Side-chain substitutions in a minibinder for a Mycoplasma surface protein

The target was a BspA family leucine-rich repeat surface protein from Mycoplasma, possibly a single domain of it.

Target sequence: MKSFKNIIKQKSKKYYLEAKYNSDFTECLEIGYFTNNKGEVQIEQFPETVKKVPSELPKFITSLELAFYKNENSKIEGIQHWSTSNITNMNYMFSGAENFDQDISRWTVKKVTELVDFAPTLSDKNKPHFK

Starting binder sequence: MDIERRIKREMDEVHKEMSRNRLKIRKLRKKLEKRRRRGGGGGGEDEVDELEMLIQLLFLIRQELREKLRELAERLNRHERRKRRRRRRRRR

This is the structural model for those sequences.
């Protein structure tokens, strides 16, 4: 047990916080994150049912990869307030989120360098201005 | 048979495992909270440590599932890009 616990601690020694949700997983109460294999601080992927999140995105998060994969909702309350200026990776952020069409055109995306399959159903007028 | 269909099916399986993982963590967190409310004396500390370790293990498993999902999504995207390039070349 002690040896196994030490192995687990070695693998998860970077930034980490477990997300908190309401009972039916429709609201994220506290944003979770972890350090991924690339060394990025990545947001914990939300359940498909989440339609409300905290308005404040922790500034040390740099990856939103897969964050809302297959999300079921057309709008997710709170993300319109996110400060995305430190984000470098938005790969697959809304992949499979077939109903998603929310105005996020004001997101600051100057540092985003990873942008594959970001939001395939998002209307052009609602998209951030990527270079 | 179809590469695209196989990848999508595997992605769906990984996604379902991630959902089950989330529910397992919720169950263990409820159990951990209950044990902490009863107080930490005696053998209760060992059970708290065991529950914390199991939750950590489930988080490591979730990380592996996320990496698998990302890899599958990249494979699917590469396949779709190759199809678009072949169609463009044939139409010229």
């Amino acid at each position: 047990m002690k040896s196994f616990k030490n192995i687990i601690k070695q693998k998860s020694k970077k930034y980490y916080l477990e997300a908190k949700y309401n009972s039916d997983f429709t609201e994220c109460l506290e944003i979770g994150y972890f350090t991924n294999n690339k060394g990025e601080v990545q947001i914990e992927q939300f359940p498909e049912t989440v339609k409300k999140v905290p308005s404040e995105l922790p500034k040390f998060i740099t990856s939103l990869e897969l964050a809302f994969y297959k999300n079921e909702n057309s709008k997710i309350e709170g993300i319109q307030h996110w400060s995305t200026s430190n984000i470098t990776n938005m790969n697959y952020m809304f992949s499979g989120a077939e109903n998603f069409d929310q105005d996020i055109s004001r997101w600051t995306v100057k540092k985003v360098t990873e942008l594959v399959d970001f939001a395939p159903t998002l209307s052009d007028k609602n998209k951030p201005h990527f270079k | 048979m179809d590469i695209e269909r196989r990848i999508k099916r595997e992605m769906d399986e990984v996604h379902k495992e991630m959902s089950r993982n989330r529910l397992k963590i919720r169950k263990l967190r409820k159990k951990l909270e209950k044990r902490r409310r009863r107080g930490g004396g005696g053998g209760g500390e060992d059970e708290v440590d065991e529950l914390e370790m199991l939750i950590q293990l489930l988080f490591l498993i979730r990380q592996e599932l996320r990496e698998k999902l990302r890899e599958l999504a990249e494979r699917l995207n590469r396949h779709e890009r190759r199809k678009r390039r072949r169609r463009r070349r044939r139409r010229r």

All structures and effects on binding described here came from computational prediction, not from experiment.

The first trial combined p.Arg26Phe, p.Glu67Asp and p.Glu74Arg in the binder. Arg26 had hydrogen-bonded to the target's loop backbone from Tyr21 to Ser23, while Glu67 and Glu74 met the target's Asn37 and Tyr92. The variant was inferior by the score. Phe26 lay against the target's Ser23 and Phe25 without those bonds, the other two contacts faded, and the binder shifted, leaving no single clear cause.

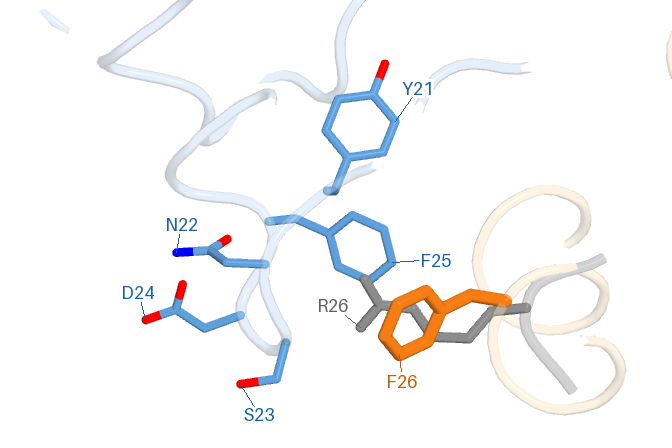
Binder p.Arg26Phe beside target Tyr21 to Phe25, with the old side chain gray, the new one orange and target residues blue. In every panel, a dashed line is a polar contact in that particular model; the description keeps to bonds found in a majority of the models.

The second trial paired p.Arg26Phe with p.Leu60Lys, replacing a leucine that rested against Ile8 and Lys11 of the target's helix. Predicted affinity decreased. Phe26 again lacked the backbone bonds, and Lys60 found no lasting partner, plausibly because a positive charge suited neither nonpolar Ile8 nor positive Lys11.

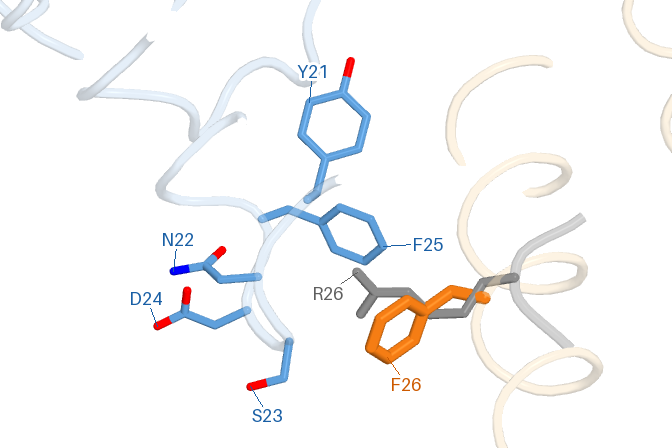
Binder p.Arg26Phe with target Tyr21, Asn22, Ser23 and Phe25.

Next came p.Gln56Phe and p.Arg66Tyr. Gln56 had touched the target's Ile8, and Arg66 its Phe34 and Glu44. The calculation favored the pair, which became the best design so far. Phe56 gave Ile8 a nonpolar neighbor, while Tyr66 met the target's Phe34 and Leu66 and hydrogen-bonded to its Gln42 and Glu65. Either could have supplied the gain.

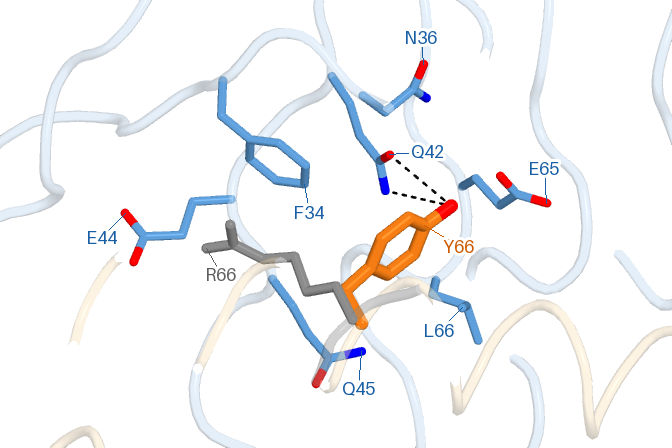
Binder p.Arg66Tyr among target Phe34, Gln42, Glu44, Glu65 and Leu66.

The fourth trial introduced p.Leu23Arg and p.Glu74Gln. Leu23 had leaned on the target's Phe25, and Glu74 now sat near the like charge of its Glu65. This was computed to be strongly unfavorable. Arg23 lost hold of Phe25, and Gln74 only grazed the target's Tyr92. The lost nonpolar contact may have mattered, but hardly explained so large a fall.

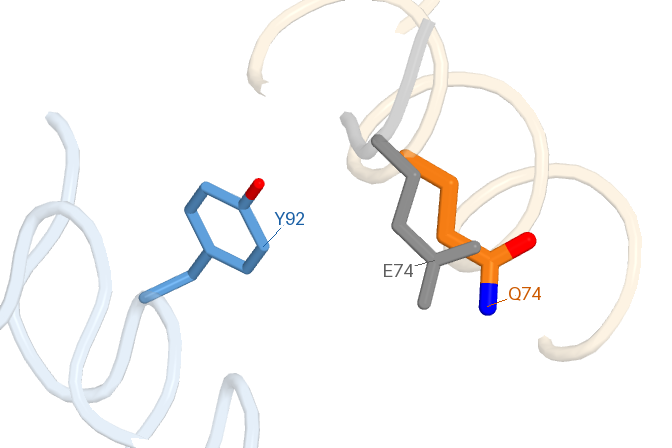
Binder p.Glu74Gln near target Tyr92.

In the fifth trial, p.Asp12Phe replaced a salt-bridge partner of the target's Lys70, p.Phe59Tyr altered a ring touching its Tyr16, Glu18 and Phe34, and p.Glu74Lys reversed the charge near its Glu65. Predicted affinity decreased sharply. The binder could not be placed reliably, so no contacts were available to explain the result.

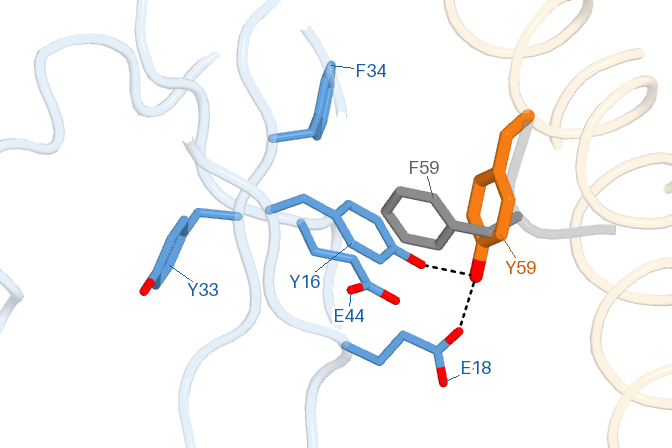
Binder p.Phe59Tyr with target Tyr16, Glu18 and Phe34.

The sixth trial brought together p.Arg26Tyr, p.Glu74Gln and p.Asn77His. Arg26 still bonded to the target's loop backbone, Glu74 lay near its Glu65, and Asn77 touched its Val116. Superior by the score, this became the best design so far. Tyr26 covered the target's Ser23 and Phe25, His77 stayed against Val116, and neutral Gln74 may have relieved repulsion. Credit could not be divided, but arginine's backbone bonds appeared dispensable.

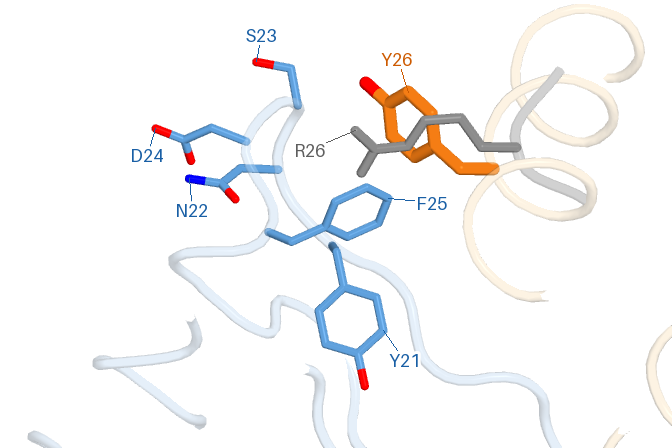
Binder p.Arg26Tyr beside target Tyr21 to Phe25.

The substitutions p.Glu67Ser and p.Leu69Phe followed. Glu67 had bonded to the backbone of the target's Asn37, and the binder's Leu69 had nestled against the target's Leu66 and Tyr69. Predicted affinity was essentially unchanged, and neither was retained. Ser67 also bonded to Asn37 and Phe69 kept leucine's partners, suggesting that each filled the same role.

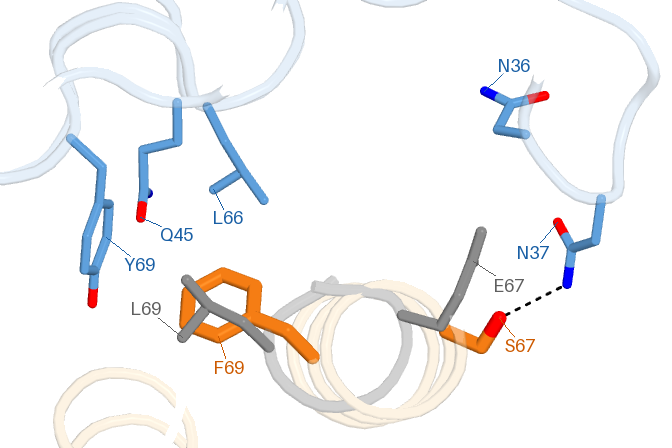
Binder p.Leu69Phe and p.Glu67Ser with target Asn37, Leu66 and Tyr69.

The eighth trial tested p.Arg29Leu and p.Gln74Arg. Arg29 had formed a salt bridge with the target's Glu18 and touched its Lys20, while Gln74 brushed its Tyr92. The calculation was indifferent, so the pair was set aside. Leu29 still touched Glu18, and Arg74 remained peripheral. A new bridge from the binder's Arg62 to Glu18 may have offset the lost one.

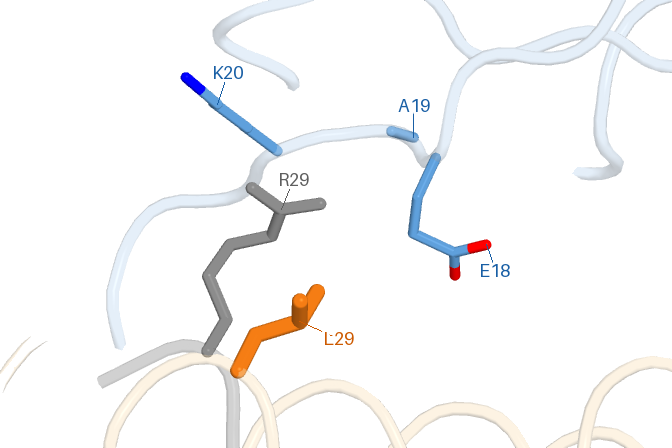
Binder p.Arg29Leu near target Glu18, Ala19 and Lys20.

The ninth trial combined p.Arg22Met, p.Met53Val and p.Phe59Tyr. Arg22 had touched the target's Tyr21, Phe25 and Pro47 and bonded to its Gln45 backbone. Met53 met the target's Phe4, and Phe59 its Tyr16, Glu18, Phe34 and Glu44. The calculation disfavored the set. Met22 kept its neighbors without the bond and Val53 still reached Phe4, but Tyr59 retained only Glu18. Its hydroxyl may have fitted poorly among the target's rings.

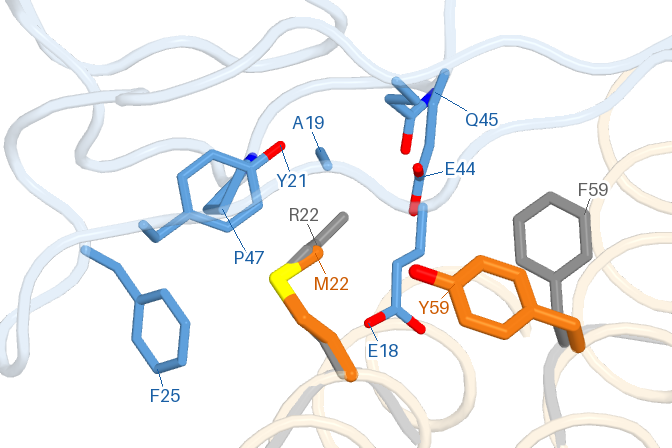
Binder p.Arg22Met and p.Phe59Tyr with target Glu18, Tyr21, Phe25, Gln45 and Pro47.

Then came p.Asp46Ala and p.Asp49Glu. Asp46 had skimmed the target's Met1, and Asp49 had paired with its Lys5. The variant was level by the score and was not kept. Ala46 made no persistent contact and Glu49 gave up the salt bridge, so this edge of the interface probably contributed little.

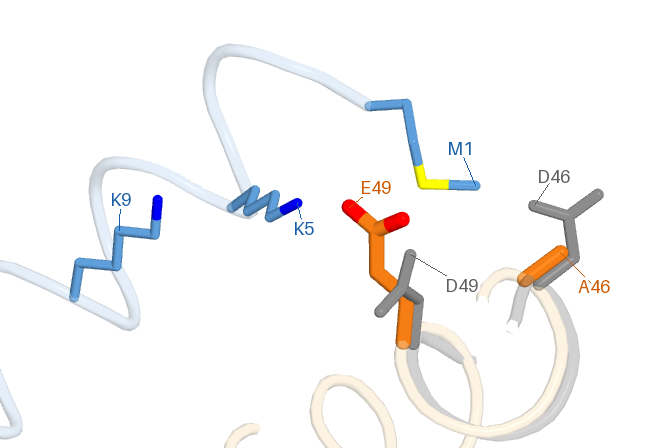
Binder p.Asp49Glu and p.Asp46Ala near target Met1 and Lys5.

The eleventh trial joined p.Ile55Thr, p.Phe59Tyr and p.Arg70Gln. Ile55 had grazed the target's Glu18, Phe59 lay against its Tyr16, Glu18, Phe34 and Glu44, and Arg70 formed salt bridges with its Glu40 and Glu65. The result was markedly inferior by the score. Thr55 lost contact, Tyr59 hydrogen-bonded to Glu18 but left the aromatic residues, and Gln70 could not replace the bridges. Both ring packing and charge pairing probably suffered.

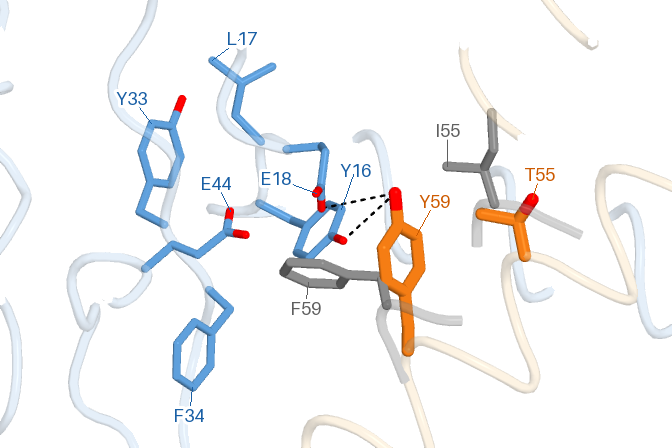
Binder p.Phe59Tyr and p.Ile55Thr with target Tyr16, Glu18, Phe34 and Glu44.

In the twelfth trial, p.Phe56Leu replaced a ring spanning the target's Ile8 and Tyr16, and p.Gln63Glu changed a neighbor of its Phe34. Predicted affinity decreased steeply. Leu56 reached only Ile8, while Glu63 and the binder's Phe59 both left Phe34. The smaller side chain and the new charge beside a nonpolar ring were both plausible causes.

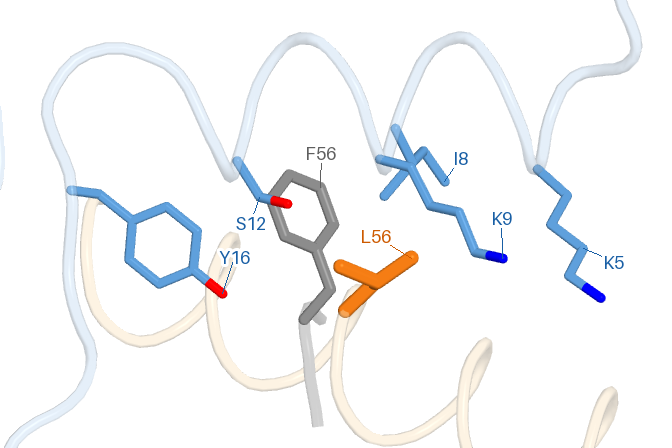
Binder p.Phe56Leu with target Ile8 and Tyr16.

The next trial applied p.Asp49Asn and p.Arg70Glu, at the residues that paired with the target's Lys5 and with its Glu40 and Glu65, respectively. It was strongly disfavored by the calculation. Asn49 disengaged, and Glu70 bridged to the target's Lys38 but crowded Glu65 with like charge. Because losing the Lys5 bridge had been tolerated earlier, the charge reversal seemed the likelier cause.

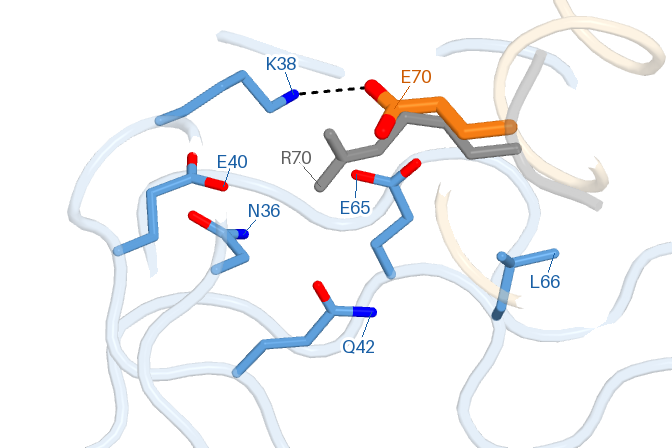
Binder p.Arg70Glu among target Lys38, Glu40 and Glu65.

The fourteenth trial made p.Arg29Gln and p.Tyr66Gln. Arg29 had paired with the target's Glu18, while Tyr66 touched its Phe34 and Leu66 and bonded to its Gln42 and Glu65. The change was computed to be favorable, giving a new best design so far. Gln29 hydrogen-bonded to the target's Ala19 backbone, and Gln66 to its Ile43 and Gln45 backbone while still touching Phe34. Amides both donate and accept hydrogen bonds, which probably suited these exposed stretches of main chain.

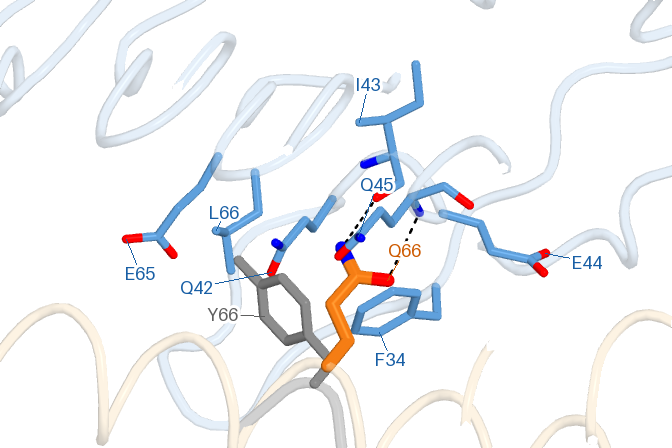
Binder p.Tyr66Gln with target Phe34, Gln42 to Gln45, Glu65 and Leu66.

The fifteenth trial revisited p.Leu23Arg, at the contact with the target's Phe25, alongside p.Glu47Leu, at a position with no regular partner. Predicted affinity hardly moved, and neither was adopted. Leu47 stayed unengaged, but this time Arg23 touched Phe25, suggesting that arginine's effect here depended on the surrounding design.

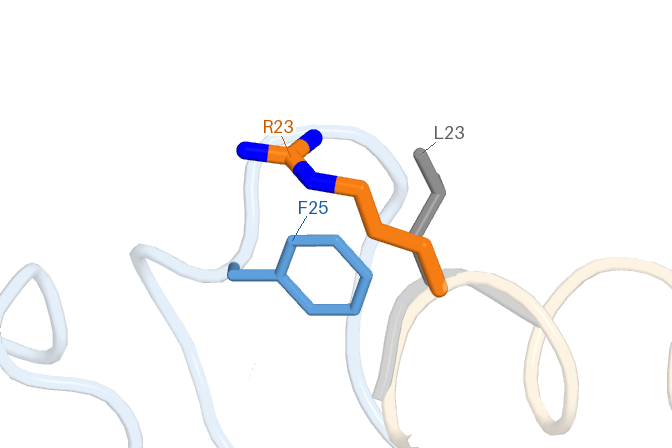
Binder p.Leu23Arg beside target Phe25.

Another trial combined p.Met11Glu, p.His15Glu and p.Asp49Glu. Met11 and His15 had rested on the target's Tyr69, His15 also bonding to its Glu48, and Asp49 paired with its Lys5. The calculation showed no real preference, and the set was dropped. Glu11 and Glu15 both bridged to the target's Lys70, but Glu15 sat near the like charge of Glu48 and Glu49 lost Lys5. Gains and losses may have cancelled.

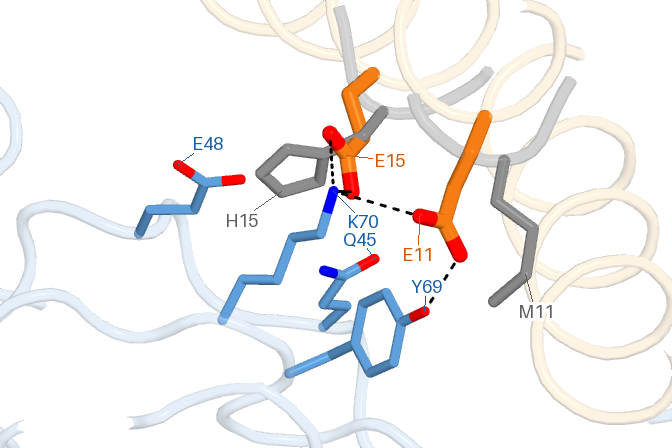
Binder p.His15Glu and p.Met11Glu with target Glu48, Tyr69 and Lys70.

The overall best was the design from the fourteenth trial, far superior to the start by the score and with a confidently predicted interface. It carried p.Arg26Tyr, p.Arg29Gln, p.Gln56Phe, p.Arg66Gln, p.Glu74Gln and p.Asn77His.

Final binder sequence: MDIERRIKREMDEVHKEMSRNRLKIYKLQKKLEKRRRRGGGGGGEDEVDELEMLIFLLFLIRQELQEKLRELAQRLHRHERRKRRRRRRRRR

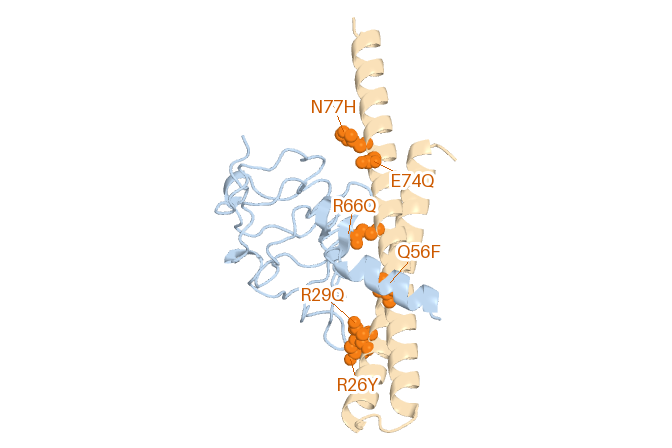
The final complex, with the target pale blue, the binder pale orange and side chains differing from the start as orange spheres.

The predictions favored a binder whose second helix offered phenylalanines at 56 and 59 to the target's Ile8 and Tyr16 region, with nonpolar residues at 53, 57 and 60 along the target's helix. They also favored neutral Gln63 beside the target's Phe34, Gln66 bonding to its Ile43 and Gln45 backbone, and positive Arg70 facing its Glu65. On the binder's first helix, the preferred design set Tyr26 against the target's Phe25 and Gln29 against its Ala19 backbone. Binder positions 46, 49, 67 and 69 appeared more tolerant, and extra salt bridges to the target's Lys70 brought no net predicted gain.

The changes to avoid in the binder were tyrosine at 59, loss of the positive charge at 70, leucine at 56, and new charges at 60 or 63. Each was tested only alongside other substitutions, so these remained inferences, best supported at 59 and 70, where the computed losses recurred.